# A helical minibinder against an ArsR-type helix-turn-helix protein

## The starting design

The starting design was a 93-residue minibinder with two helices joined by an acidic loop. Its target was an HTH arsR-type domain-containing protein from Heyndrickxia sporothermodurans. Nothing was measured at the bench: every structure and effect described here came from computational prediction.

Target sequence: MQMNKIVEFHKALGDLTRVRIIALLQQGPLHGQAIAGKLGLKPPTITHHMAKLREVGLIRERRDKNTIYFSLNEKILEGSAMAILSVGGIVKSSMKTK

Starting binder sequence: SDDDAESIRRYLARLRRLATYNAFVQDFIRSIKAFLAEEEEEEEEDEEERRRRRRRRREVEELLRILEEHAKAFEKNLRELISEAEELLEAAQ

This is the structural model for those sequences.
Amino acid sequence: MQMNKIVEFHKALGDLTRVRIIALLQQGPLHGQAIAGKLGLKPPTITHHMAKLREVGLIRERRDKNTIYFSLNEKILEGSAMAILSVGGIVKSSMKTK
Amino acid sequence: SDDDAESIRRYLARLRRLATYNAFVQDFIRSIKAFLAEEEEEEEEDEEERRRRRRRRREVEELLRILEEHAKAFEKNLRELISEAEELLEAAQ
């Protein structure tokens, strides 16, 4: 059921640090050290949060030599909205007995 | 400066779009809750059918609870960032 995916997606958005990362990336791609510097966080903390965002498809990675740049997957919000509409119909249908 | 203010306005507009999306999510939650509140068991259902319906209902309710918890957290986080951006915009104008 796609509702589990929607729930996991929103779990990723429920953390202030991850929302701040998303907000920074709305202004353009950044590498991990830049994100860490802007948020005053240590690299392992950034690595943890980026892993969570990657798992739900909110970010993309691009390697340029020895540097990894992160960017938002902006199409994911449109996809999530369409998934929510679809799931609503499925849930209502599945709860009907006849 | 004018460049700074325009950059902050674009950032703020993007945050507000996320808030609009999150409001849509919360409307979705309310719609399903309303549907579940109006749903009734059929007197003619056999016991296995009633058990499956109750199980499905519990599953949906738990997922809605989790989704609502995180949507409310996201809303709070967005309000904080929007407030910060509005203060920055005032300082730049």

Along the binder's first helix, Tyr11, Arg14 and Leu18 lay near target Ala23, Gln26 and Gln27. Binder Tyr21, Phe24 and Phe28 covered a largely nonpolar surface running from target Leu77 to Gly88, and Phe35 met target Lys92 and Met95.

The second helix ran back from target Met95 and Val91, past Met3, Val7 and His10, to Leu16, Val19 and Arg20. There, binder Glu80 and Glu84 formed salt bridges with target Arg20.

Each variant below altered the binder alone and was compared with the best design so far.

## p.Asn77His

The change p.Asn77His was predicted to be very helpful. In the second helix, asparagine had rested against target Leu16 and Val19. Histidine kept those contacts, reached target Asp15, and hydrogen-bonded to the backbone of target Gly14 and Leu16. Its ring offers both a flat packing surface and polar nitrogens, which probably suited this short turn between target helices. The variant became the best design so far.

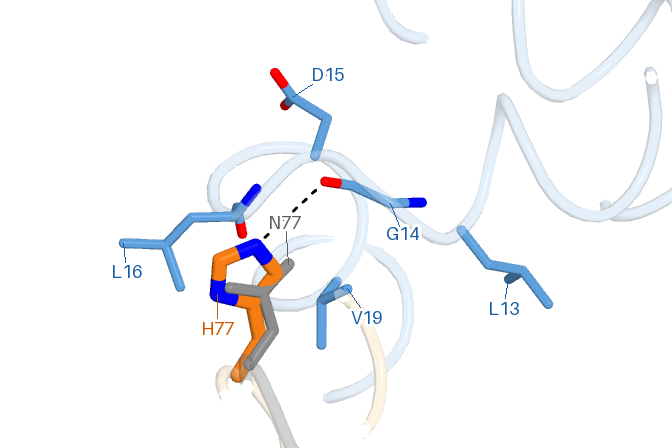
The p.Asn77His site beside target Gly14, Asp15, Leu16 and Val19, with the old side chain gray, the new one orange and target residues blue. These views use one predicted model apiece and draw its polar contacts as dashes; the text counts only contacts that most of the models share.

## p.Leu18Val and p.Phe35Tyr

Together, p.Leu18Val and p.Phe35Tyr were predicted to be very harmful. Both lay in the first helix. Residue 18 still touched target Leu77, while Tyr35 retained target Lys92, Met95 and Lys96 and added a hydrogen bond to the Lys92 backbone. These local contacts did not explain the decline. Elsewhere, binder Tyr21 lost target Phe9 and its hydrogen bond to target Ser80, so the helix may have shifted. Neither change was kept.

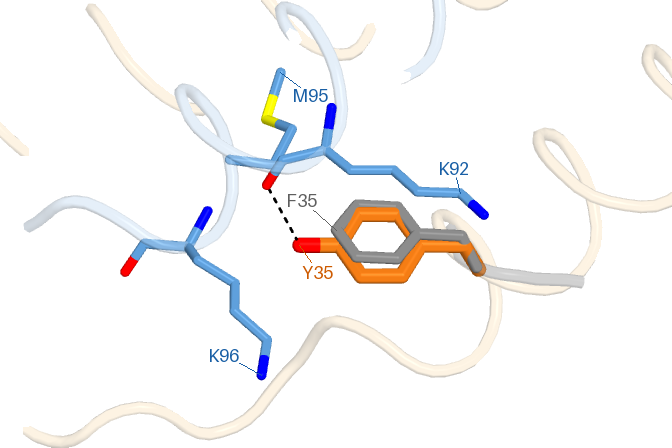
The p.Phe35Tyr site with target Lys92, Met95 and Lys96.

## p.Tyr21Gln

Prediction marked p.Tyr21Gln as harmful. In the middle of the first helix, tyrosine had touched target Phe9, His10, Leu77, Ser80 and Ala81, with hydrogen bonds to His10 and Ser80. Glutamine reached only Ala81. Although it can also form hydrogen bonds, it apparently lacked the size and rigidity to bridge these two target helices. Tyr21 stayed.

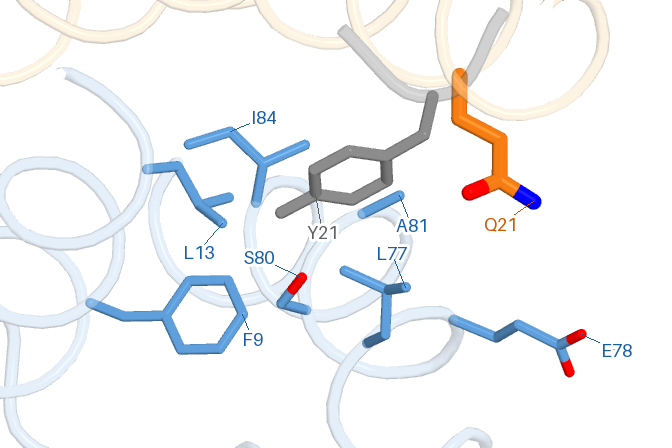
The p.Tyr21Gln site among target Phe9, Leu77, Ser80 and Ala81.

## p.Ile32Glu, p.Phe35Asn and p.Arg56Leu

A variant combining p.Ile32Glu, p.Phe35Asn and p.Arg56Leu was predicted to be very harmful, and the binder could no longer be placed reliably. Previously, Ile32 had grazed target Gly88, Val91 and Lys92, while Phe35 and the second helix's Arg56 had both met target Met95. Putting polar groups on the first helix's greasy face may have been costly, but the changes could not be separated. All were dropped.

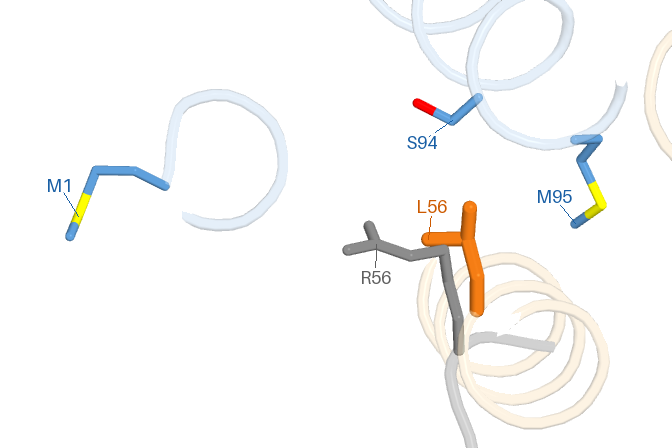
The p.Arg56Leu site near target Ser94 and Met95.

## p.Arg14Val and p.Glu42Arg

The pair p.Arg14Val and p.Glu42Arg came out as very harmful in the prediction. In the first helix, valine lost the arginine's hydrogen bond to the backbone of target Gln26, though it touched Ala23 and Gln26. In the loop, Arg42 exchanged a hydrogen bond with target Thr97 for one with the Met95 backbone and lay against target Lys96, a potentially unfavorable like charge. Binder Tyr21 also lost its bond to target Ser80. The cause remained unresolved, and the pair was set aside.

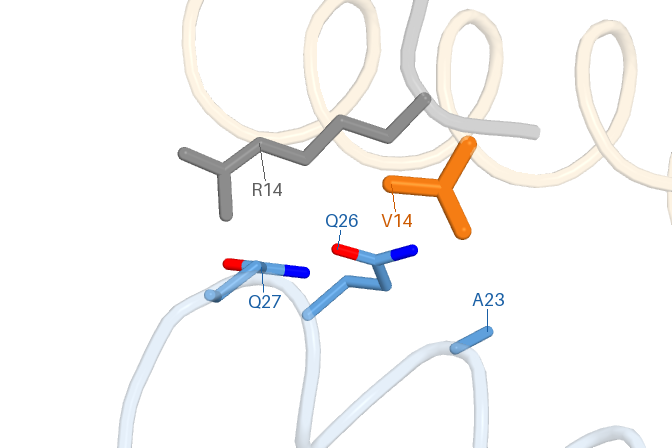
The p.Arg14Val site with target Ala23, Gln26 and Gln27.

## p.Phe35Ser, p.Glu42Asp and p.Leu63Ala

Shortening three side chains through p.Phe35Ser, p.Glu42Asp and p.Leu63Ala was predicted to be harmful. Ser35 gave up target Lys92, Met95 and Lys96, and Asp42 lost the bond to target Thr97. In the second helix, Ala63 kept target Met3 but not Val7. Binder Tyr21 also lost much of its packing. Reduced coverage of the target was a plausible cause, and none of the changes was retained.

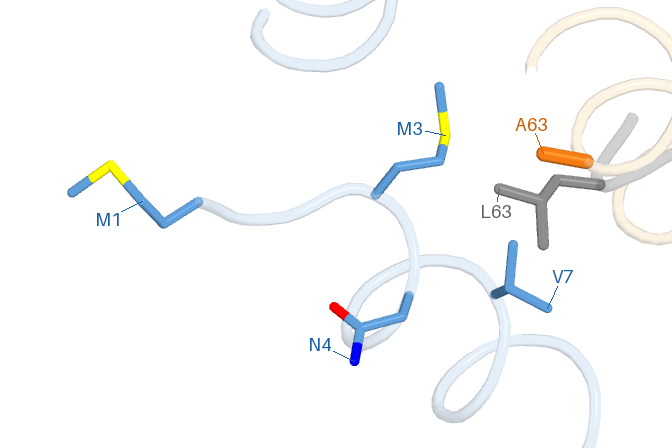
The p.Leu63Ala site facing target Met3, Asn4 and Val7.

## p.Arg14Thr and p.Leu67Trp

When p.Arg14Thr was paired with p.Leu67Trp, the predicted effect was very harmful. Threonine touched target Gln26 without bonding to its backbone. In the second helix, Leu67 had met target Val7 and His10; tryptophan added Met3, Ile6, Ile84 and a hydrogen bond to His10. Meanwhile, binder Tyr21 lost target Phe9 and Ala81. The bulky ring may have gained its contacts by disturbing its neighbors, although its effect was not isolated. The variant was discarded.

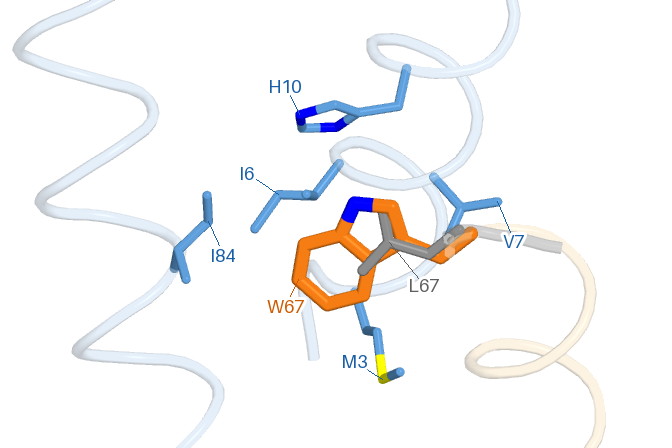
The p.Leu67Trp site with target Met3, Ile6, Val7, His10 and Ile84.

## p.Tyr11Phe

On its own, p.Tyr11Phe was predicted to be harmless. Near the start of the first helix, phenylalanine lay against target Ala23 and Gln27 just as tyrosine had, suggesting that the hydroxyl contributed little. With no clear gain, Tyr11 remained.

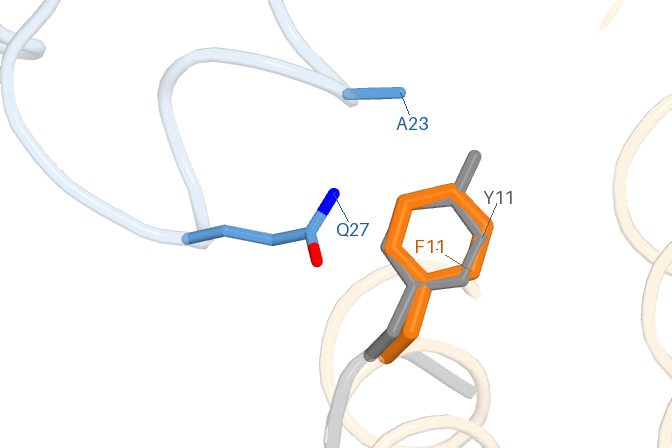
The p.Tyr11Phe site beside target Ala23 and Gln27.

## p.Ser7Val, p.Glu45Lys and p.Leu63Val

The combination of p.Ser7Val, p.Glu45Lys and p.Leu63Val was harmless by prediction. Residue 7, early in the first helix, had no lasting target contact in either form, and the loop's Glu45 had only brushed target Thr97 before lysine lost even that. Val63 kept target Met3 and lost Val7, so that contact seemed dispensable. These changes were not carried forward.

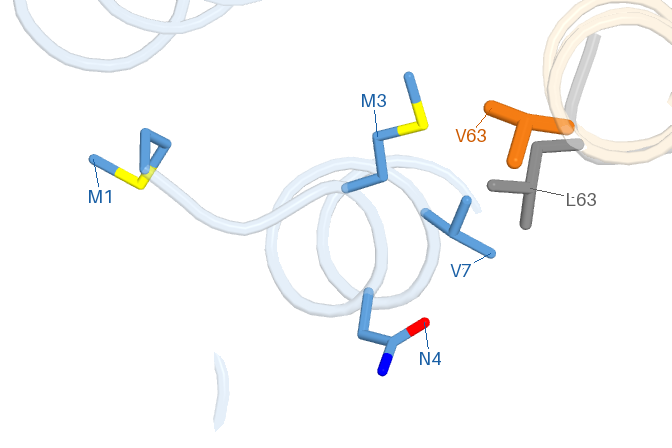
The p.Leu63Val site facing target Met3, Asn4 and Val7.

## p.Val60Tyr

The single change p.Val60Tyr was predicted to be very harmful. Valine in the second helix had sat against target Val91, whereas the tyrosine variant yielded no dependable binding arrangement. The larger ring may not have fitted among the side chains then surrounding it, but there were no trustworthy contacts to confirm this. The change was not adopted.

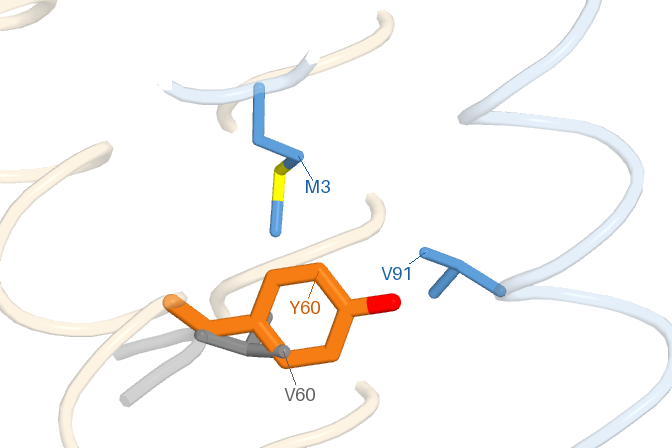
The p.Val60Tyr site near target Met3 and Val91.

## p.Glu42Gln

Removing a loop charge with p.Glu42Gln was predicted to be harmless. Glutamate had hydrogen-bonded to target Thr97, while glutamine only skimmed target Lys96. A bond between two loops at the interface's edge was probably worth little. Glu42 was left in place.

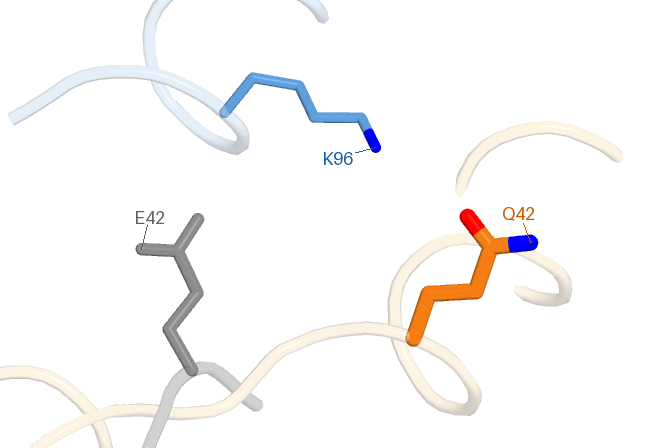
The p.Glu42Gln site near target Lys96, with the old binder laid onto the new pose.

## p.Phe24Val

For p.Phe24Val, the predicted effect was very harmful. This first-helix ring had covered target Ala81, Ile84 and Leu85, but valine made no persistent target contact. Nearby, binder Tyr21 lost its hydrogen bond to target Ser80. Being hydrophobic was apparently insufficient without the reach to cover the patch, so Phe24 stayed.

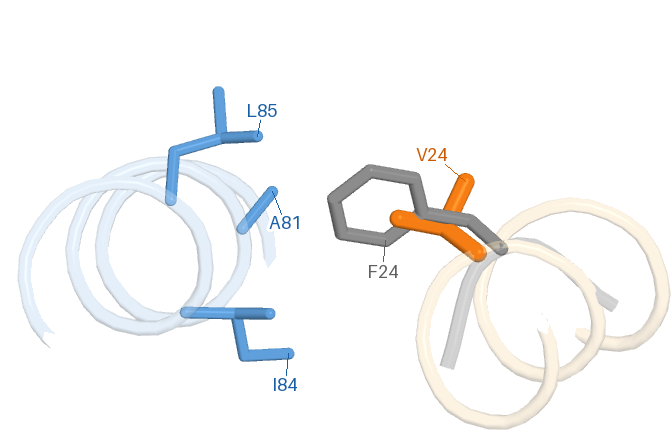
The p.Phe24Val site opposite target Ala81, Ile84 and Leu85.

## p.Leu15Ile, p.Leu64Ile and p.Ile66Trp

Introduced together, p.Leu15Ile, p.Leu64Ile and p.Ile66Trp were predicted to be very harmful and left the binder's position uncertain. Leu15 in the first helix had lightly touched target Ala23. In the second, Leu64 had met target Met3, and Ile66 had met target Val7 and Lys11. Tryptophan's bulk or isoleucine's branching close to the backbone might have disrupted packing, but no contacts were available to decide. All were rejected.

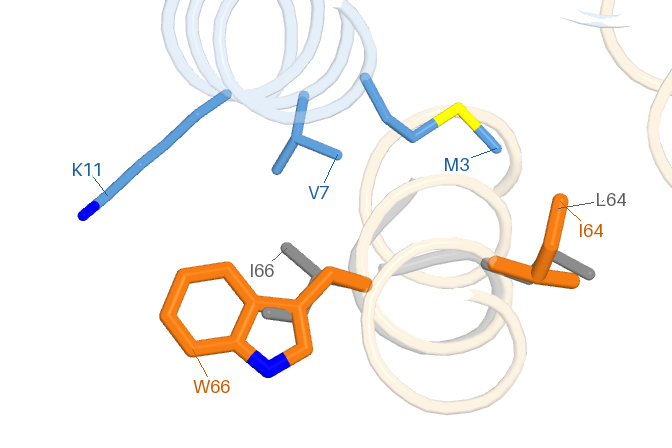
The p.Ile66Trp and p.Leu64Ile sites with target Met3, Val7 and Lys11.

## p.Arg14Gly and p.His70Tyr

The variant carrying p.Arg14Gly and p.His70Tyr was predicted to be harmless. Glycine lost the backbone bond to target Gln26, but binder Arg17 formed a hydrogen bond to that residue, perhaps compensating. In the second helix, Tyr70 preserved the histidine's contacts with target His10 and Lys11. Arg14 was therefore not indispensable, and losing its bond need not explain the earlier valine and threonine results. The best design so far was unchanged.

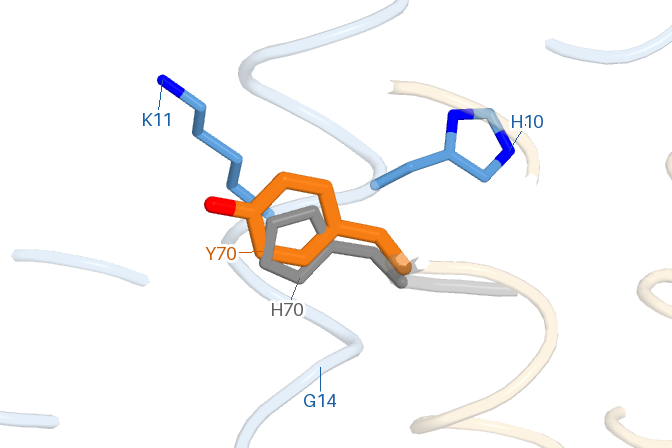
The p.His70Tyr site with target His10, Lys11 and Gly14.

## p.Glu39Ala and p.Glu80Arg

Jointly, p.Glu39Ala and p.Glu80Arg were predicted to be helpful. Alanine in the loop gave up the glutamate's contact with target Met95. In the second helix, Glu80 by this stage only grazed target Leu16, and its replacement put a positive charge near target Arg20. A lost contact and a likely repulsion did not account for the gain. Both changes were carried into the new best design so far.

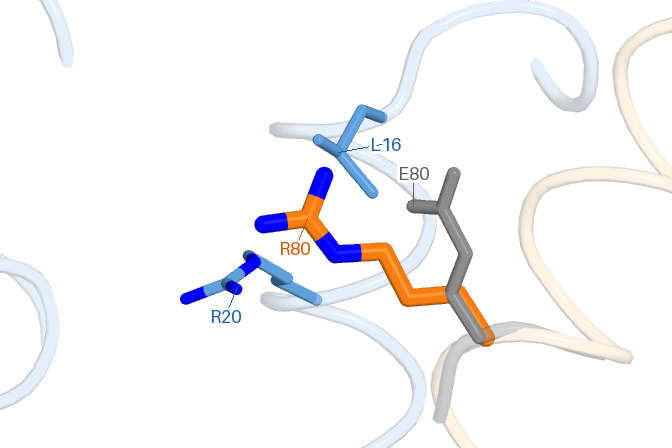
The p.Glu80Arg site near target Leu16 and Arg20.

## p.Arg10Glu, p.Val60Tyr and p.Leu63Gln

The set p.Arg10Glu, p.Val60Tyr and p.Leu63Gln was predicted to be helpful. Residue 10, in the first helix, stayed clear of the target. Tyr60 kept the valine's contact with target Val91, added Met95 and hydrogen-bonded to Ser94. Gln63 retained target Met3 and released Val7.

The same tyrosine had been very harmful in prediction when introduced alone. Glutamine, one helical turn away, may have made room for it, although residues 10, 39 and 80 also differed between the two variants. All three changes were kept.

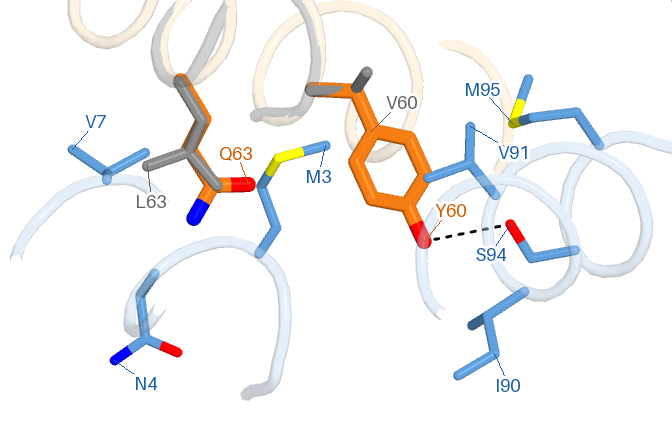
The p.Val60Tyr and p.Leu63Gln sites with target Met3, Val7, Val91, Ser94 and Met95.

## The resulting design

That variant was the best overall, with a confidently modelled interface and a large predicted improvement over the start. It carried p.Arg10Glu, p.Glu39Ala, p.Val60Tyr, p.Leu63Gln, p.Asn77His and p.Glu80Arg.

Final binder sequence: SDDDAESIREYLARLRRLATYNAFVQDFIRSIKAFLAEAEEEEEEDEEERRRRRRRRREYEEQLRILEEHAKAFEKHLRRLISEAEELLEAAQ

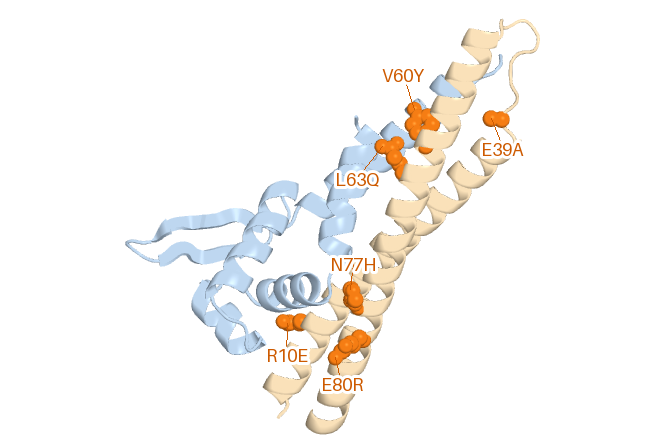
The final complex, with the target pale blue, the binder pale orange and the side chains that differ from the start shown as orange spheres.

## What this target wants from a binder

The predictions favored large aromatics in the middle of the binder's first helix: Tyr21 to link target His10 and Ser80, and Phe24 to cover target Ala81, Ile84 and Leu85. On the second helix they favored His77, whose polar ring engaged the target backbone at Gly14 and Leu16. These positions had the clearest support, because each was changed alone.

Support was less direct for Phe35 against target Lys92 and Met95, and for moderate-sized aliphatic residues at binder positions 66 and 67. Tyr60 was favored only in a design that also held Gln63 and the other retained changes. Binder Phe28, Phe74 and Leu81 supplied further nonpolar contacts, and Glu84 paired with target Arg20, but none was tested.

Binder position 11 tolerated loss of its hydroxyl, and position 42 loss of its charge. The predictions argued against shrinking the central aromatics, and against adding bulk to the second helix without regard to its neighbors. Extra local contacts did not guarantee a better design, particularly when Tyr21 lost some of its own.